Biochemist: The target is a methyltransferase small domain-containing protein from Okeania, possibly just one domain of it.

Target: MNFFFKSIVSQILQNDIAWRILYNTVVRASEFIKSERIILQEPNCKQVVNHKDEVLSISPDLIVKHGPFKGMKYPDQKSVGSALIPKIVGSYESELHQIIGQICNTDYSEIVDIGCAEGYYAVGLAMRIPTARVFVYDIKGQAIDLCRQMAQINNVADRVITGSFCDINTLKSIPFTKKALIISDCEGYEKQLFTQQDVSFLVNCDLLIEIHDFIDPSISSTLRKCFSDTHSINVIESISHVIKANCSYCYEELQDYGLLDRRRLLSEGRPTMMKWFYLKPSL

Starting minibinder: MPTPEEIEKNVAVAEAGRDWVAAYVPDENQEDERKYSEFYLAALTGDAEETEEAFRRFLRYLVKEKK

Computed backbone of the complex, before any changes:
Amino acid sequence: MNFFFKSIVSQILQNDIAWRILYNTVVRASEFIKSERIILQEPNCKQVVNHKDEVLSISPDLIVKHGPFKGMKYPDQKSVGSALIPKIVGSYESELHQIIGQICNTDYSEIVDIGCAEGYYAVGLAMRIPTARVFVYDIKGQAIDLCRQMAQINNVADRVITGSFCDINTLKSIPFTKKALIISDCEGYEKQLFTQQDVSFLVNCDLLIEIHDFIDPSISSTLRKCFSDTHSINVIESISHVIKANCSYCYEELQDYGLLDRRRLLSEGRPTMMKWFYLKPSL
Amino acid sequence: MPTPEEIEKNVAVAEAGRDWVAAYVPDENQEDERKYSEFYLAALTGDAEETEEAFRRFLRYLVKEKK
């Protein structure tokens, strides 16, 4: 931003009357923007509306183009979730790609995917780790149906075991034979899941937990308390779609899209910065 | 504790405040995202007065020289 803007805003911030005028302008704008979001689109960039031709332009065969699951096939775009283009391009959750690489080099016997959606991780990991049985859970029946289709078209259906709701007793019932990985994206349920009972049965498991502090700010501190005595905790912060778009010129499939379109296409629908905990046994 | 309606209003202010500033700050970095996240969380958990003060803090951060 230029010097002129910083100077004006600095002066407004020092004067209570000028500040009140600016703030009341923002309040009135928020009412207008909220009205426009109801009519035209969801608030912020949470909803990504992608044209059918954009998906097929990027990947005519609906095959993941880049990232740890390059080559994974999608059965149909009609019922896939809002983050389809990032998943097809391979930019989806690129913050985790180094960790997913480490995971793919580990001979897990069991992988549990809680909140599996259409099966991006469950099916991708089943393809990359042929020794693993993958147990998938989502409360949405449509997600489980898509996950089964995804597993079939990628020839891993025999190792992808579906369920619906995963509480602590369901998690305890899974027979961990050698080394297990727990992936969790529970949209805020992660606090309840891991605090219902003692989690000592997980002391030898790796975990990758998406944290929804914007739903309940105590989630991070609660989960640290649950695991800090038994696991090292590596924190990965999310990267905004703005930054991802600025760094997206390595994706040749996006060559015909300008920066504003790339921001829309690469949006993962996050309301604010989020984070993951990657947990590994500390002894 | 704010009601769901108060939360919705306060969050809309945070989103509008970020959108208003985005027109004048073309290059965001990860620290800007963290600072916006602090503003958003304050709007989620606070009242209208706390939301206003969080926005004022966010703008003070944005006008400072970046490291």

How does the binder sit?

Structural biologist: Its first and third helices lie against the target's N-terminal helices, around target L13, W19 and Y23. Its second reaches target F214, E237 and P271 to M273. All structures and outcomes here are computed, not measured.

Biochemist: What happens with E15Y and E52F in the binder?

Structural biologist: E15 forms a salt bridge with target K46. E52 pairs with target R20, hydrogen-bonds to W19 and packs against W19 and Y23. The variant ranks worse, with no reliable pose. Aromatic rings cannot replace either charge pair, which may explain it.

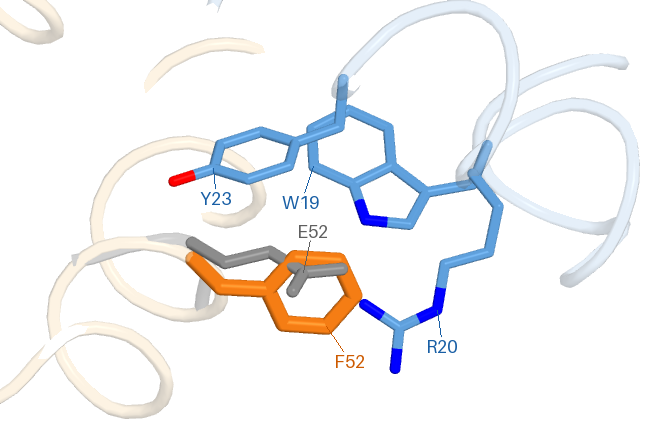
E52F beside target W19, R20 and Y23, with the old side chain gray, the new one orange and target residues blue. Only one of the repeated predictions is pictured each time, with dashes for its possible hydrogen bonds; the discussion ignores those that don't recur across predictions.

Biochemist: And R34K with L41I?

Structural biologist: R34 lies against target E237 and M273, forming a salt bridge with the glutamate, while L41 contacts target F214. Predicted affinity decreases, and the placement becomes uncertain. Lysine keeps the charge, so arginine's broad, flat tip may matter, though isoleucine could also be responsible.

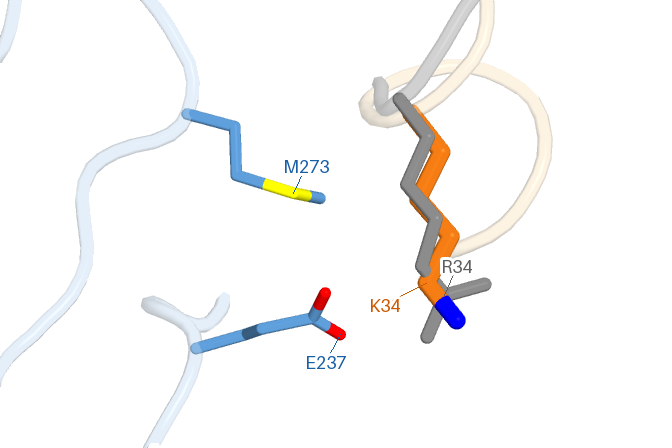
R34K with target E237 and M273.

Biochemist: What about W20D and R34E?

Structural biologist: W20 rests on target L22, and R34 pairs with target E237. This combination is computed to be unfavorable and yields no dependable pose. It plausibly suffers both from losing a hydrophobic ring and from setting one acid against another.

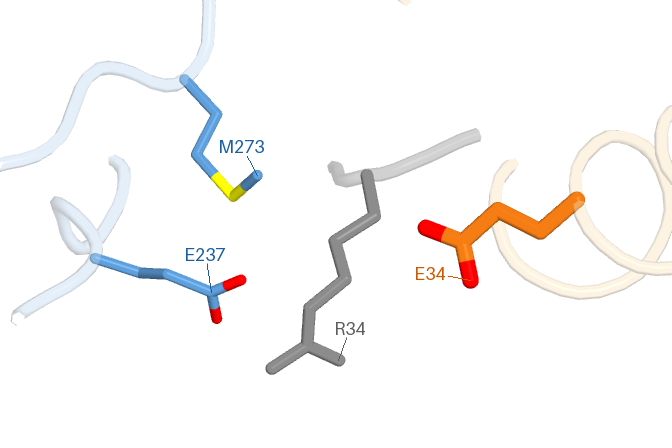
R34E with target E237 and M273.

Biochemist: Suppose R34H comes with V13I?

Structural biologist: V13 sits against target Y23 and V27, and R34 again has its salt bridge. The modelled interaction gets weaker, leaving the pose unresolved. Histidine is short and mostly uncharged, so it probably pairs poorly with target E237. These failures suggest that arginine matters, although it never changes alone.

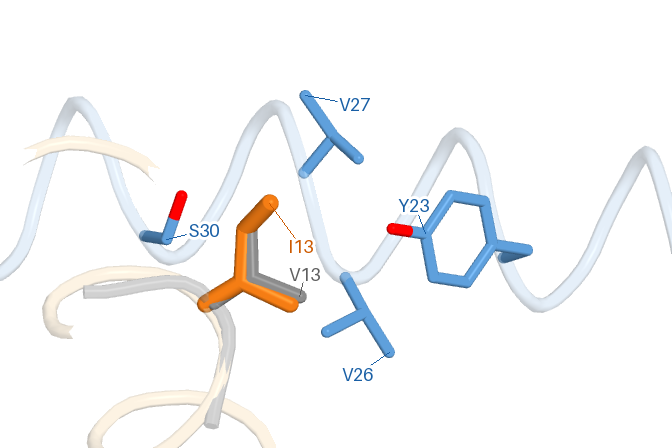
V13I among target Y23, V26, V27 and S30.

Biochemist: How do P26D and K64Y fare?

Structural biologist: P26, in a loop, only brushes target M1 and R263, and K64, on the third helix, grazes target K6. Predicted affinity increases, making this the parent, the design that further mutations build on. Y64 packs on target S10 and hydrogen-bonds to S10 and Q14, while D26 has no lasting contact. Tyrosine's ring and hydroxyl seem suited to that polar patch, but the whole pose shifts too: binder W20 gains target V26, and binder E8 loses target K34.

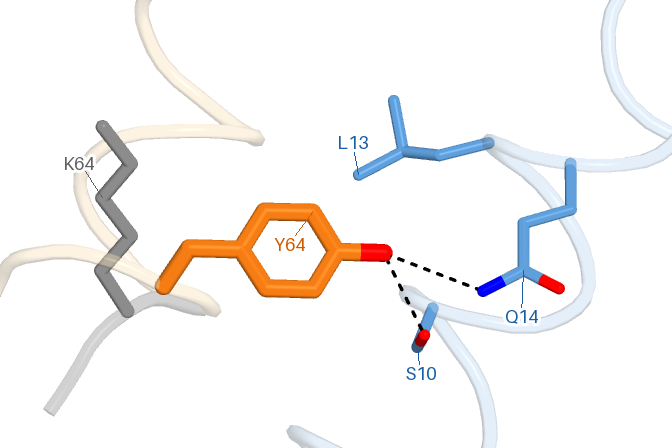
K64Y beside target S10, L13 and Q14.

Biochemist: From there, what do R56D and Y64W do?

Structural biologist: R56 pairs with target D16, hydrogen-bonds to the L13 backbone and lies on W19. Y64 holds target S10 and Q14. The variant ranks far worse, with no trustworthy pose. Aspartate may repel target D16, and tryptophan lacks tyrosine's hydroxyl.

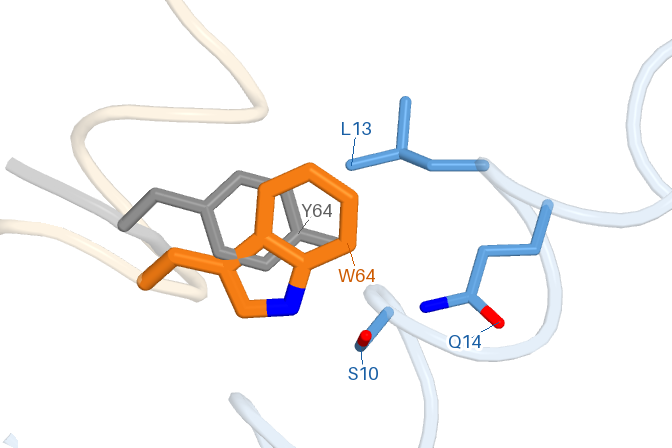
Y64W beside target S10, L13 and Q14.

Biochemist: And E33Y with L59Q?

Structural biologist: E33 hardly reaches target L259, whereas L59 nestles among target V9, L13 and W19. The pair is predicted to be strongly deleterious, and no clear pose emerges. A polar amide in that hydrophobic patch is a likely cost, though the tyrosine may contribute.

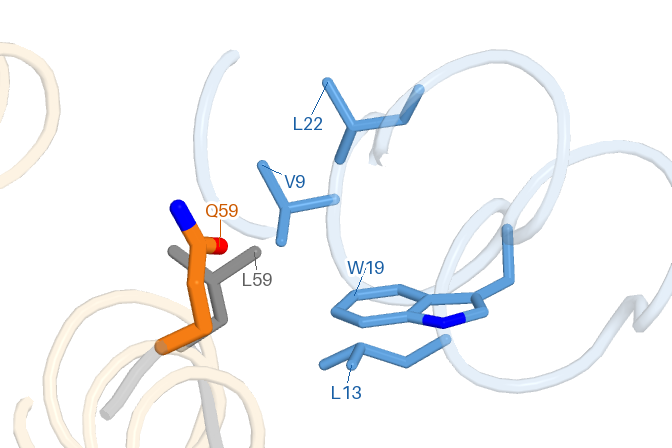
L59Q among target V9, L13, W19 and L22.

Biochemist: What about Q30E and R56K?

Structural biologist: Q30 skims target Q255, and R56 engages target L13, D16 and W19. They are predicted to be neutral, so the parent stays. E30 finds no stable partner, and K56 keeps only the packing on target W19. Arginine's salt bridge and hydrogen bond therefore look dispensable.

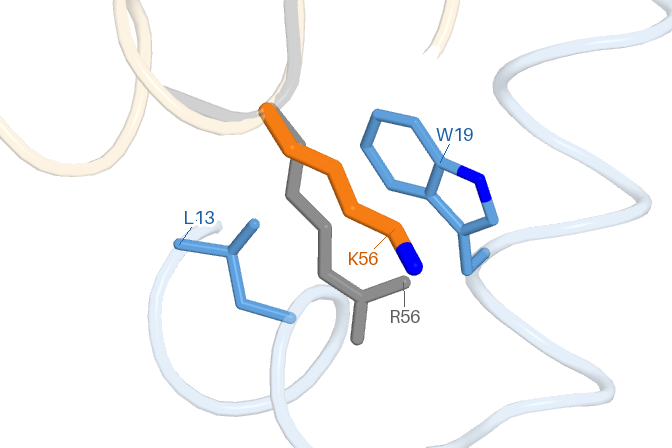
R56K with target L13 and W19.

Biochemist: How about D27Y and E33D?

Structural biologist: Loop residue D27 has no consistent contact, and E33 just grazes target L259. The modelled interaction gets weaker, with no settled pose. The parent's contacts do not explain why.

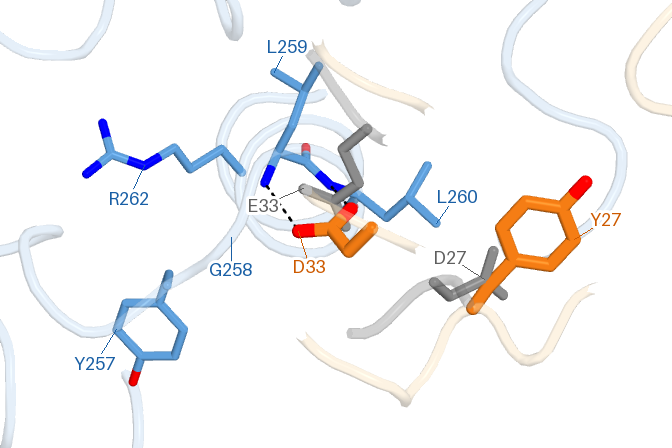
E33D and D27Y, with target Y257, G258, L259, L260 and R262.

Biochemist: What if L41I is paired with R60E?

Structural biologist: In this parent, L41 contacts target I243, and R60 lies on target L13. Predicted affinity is essentially unchanged, and neither mutation is kept. I41 loses its contact, while E60 still rests on target L13, presumably through its carbon chain. Tolerance of isoleucine here points toward R34K as the earlier problem, albeit in a different parent.

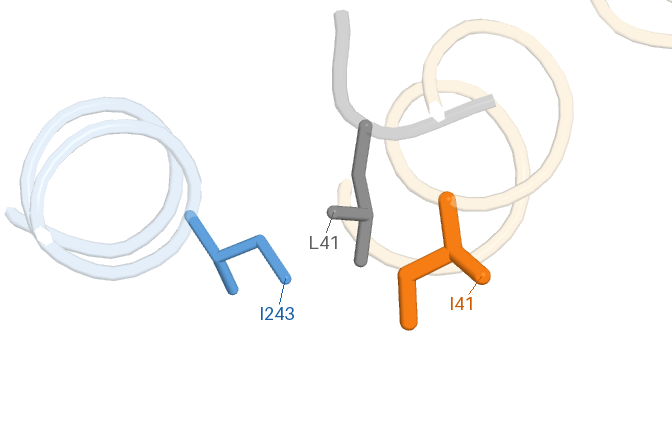
L41I with target I243.

Biochemist: And K9E with D19E?

Structural biologist: Both sit on the first helix, where K9 has no regular partner and D19 brushes target I33. The pair is computed to be favorable and is carried forward. E9 packs against target K34 and forms a salt bridge with it, while E19 makes no persistent contact. Reversing the charge near that lysine is the likelier cause, though it is not tested alone.

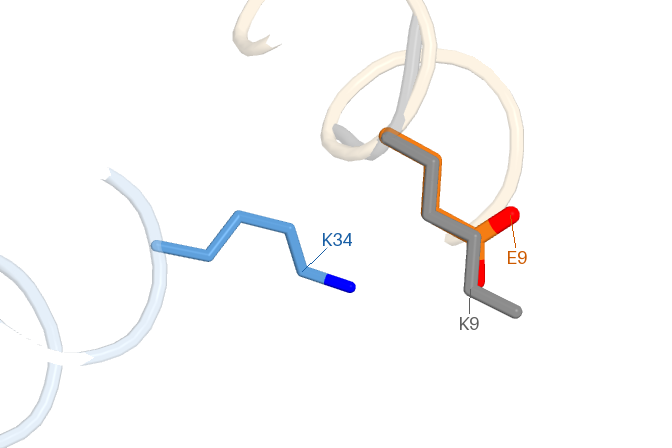
K9E with target K34.

Biochemist: What do A22L and E28F do?

Structural biologist: Neither A22, on the first helix, nor E28, in the following loop, touches the target steadily. Predicted affinity increases greatly, and this becomes the parent. L22 packs on target V242, while F28 only skims V242 and I243. The pose shifts, bringing binder W20 and V25 onto target F5, although binder E9 loses its salt bridge. Better hydrophobic coverage probably helps, but the credit cannot be divided.

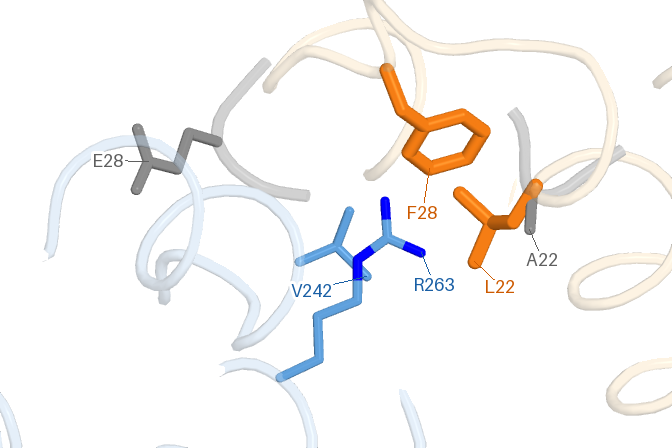
E28F and A22L with target V242 and R263.

Biochemist: What about L41M and R60Q?

Structural biologist: L41 now only grazes target F214, and R60 still lies on target L13. The variant ranks about the same and is set aside. M41 reaches target F214 and P217, and Q60 keeps the L13 contact. Both positions appear permissive, and extra packing need not improve the prediction.

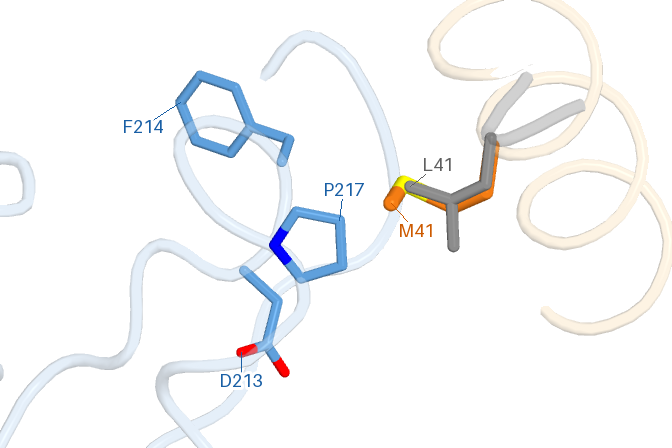
L41M near target D213, F214 and P217.

Biochemist: And shortening two acids, with E15D and E33D?

Structural biologist: In this parent, E15 forms a salt bridge with target R37, and E33 packs against and hydrogen-bonds to target S240. The modelled interaction gets much weaker. Neither aspartate holds a contact, and binder Q30 loses target E237 and M273. The charges are unchanged, so reach seems to matter at one or both positions.

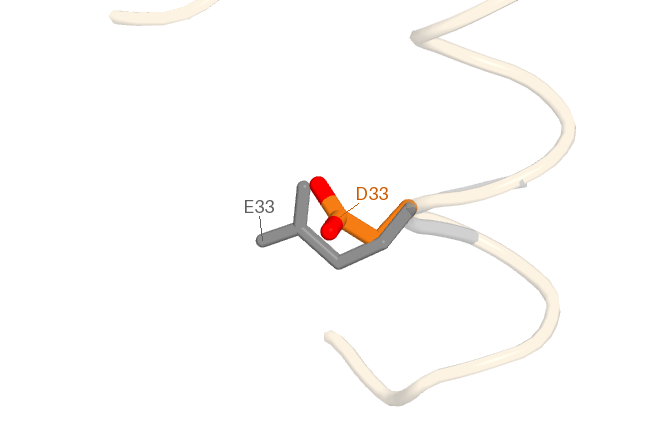
E33D, with no target residue close enough to be drawn.

Biochemist: How do Y36I and E52Q fare?

Structural biologist: Y36 lightly touches target P271 and T272, while E52 engages target W19, R20 and Y23. They are predicted to be strongly deleterious. I36 makes no steady contact. Q52 keeps target W19 and Y23 but lacks the R20 salt bridge, and binder E33 loses target S240. The missing charge may be responsible, consistent with the E52F variant, though losing the tyrosine could also unsettle the second helix.

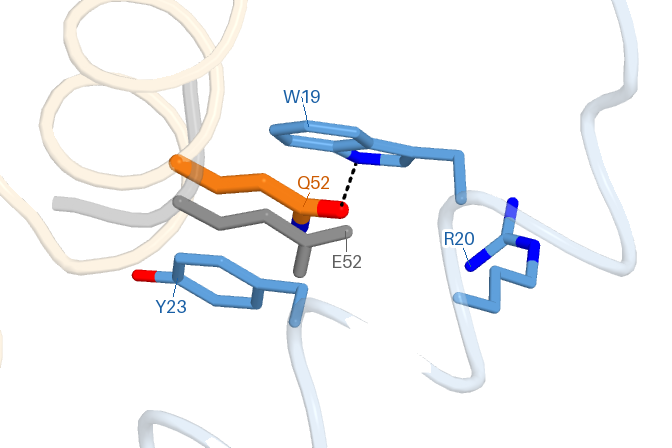
E52Q with target W19, R20 and Y23.

Biochemist: Which design is best overall?

Structural biologist: The one carrying K9E, D19E, A22L, P26D, E28F and K64Y. It ranks far better than the start, with a confidently predicted interface.

Final design: MPTPEEIEENVAVAEAGREWVLAYVDDFNQEDERKYSEFYLAALTGDAEETEEAFRRFLRYLVYEKK

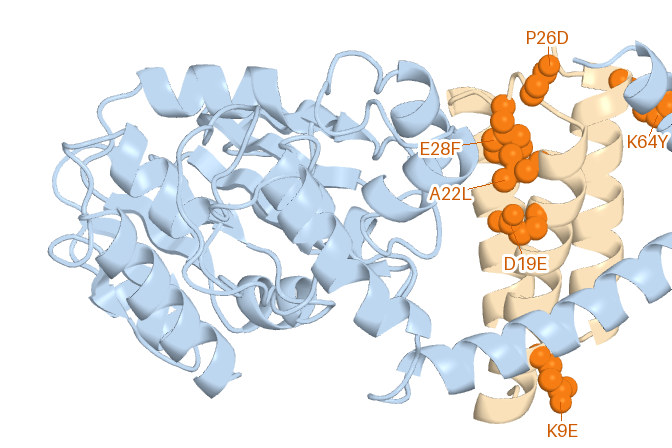
The final complex, with the target pale blue, the binder pale orange and side chains that differ from the start as orange spheres.

Biochemist: So what does this target want from a binder?

Structural biologist: The predictions favor hydrophobic side chains at binder W20, F55 and L59, covering target F5, V9, L13, W19 and V26, with L22 reaching target V242. Around them, they favor tyrosine at binder 64 for target S10 and Q14, arginine at 34 for target E237, and glutamates at 15, 33 and 52 for target R37, S240 and R20. An acid at binder 9 appears to suit target K34, while binder 41 and 60 tolerate some variety.

Because the mutations come in pairs, individual roles remain inferences. Still, the predictions argue against polar replacements at binder 20 or 59, an acid at 56, giving up the arginine at 34, and shortening or neutralizing the glutamates that reach the target.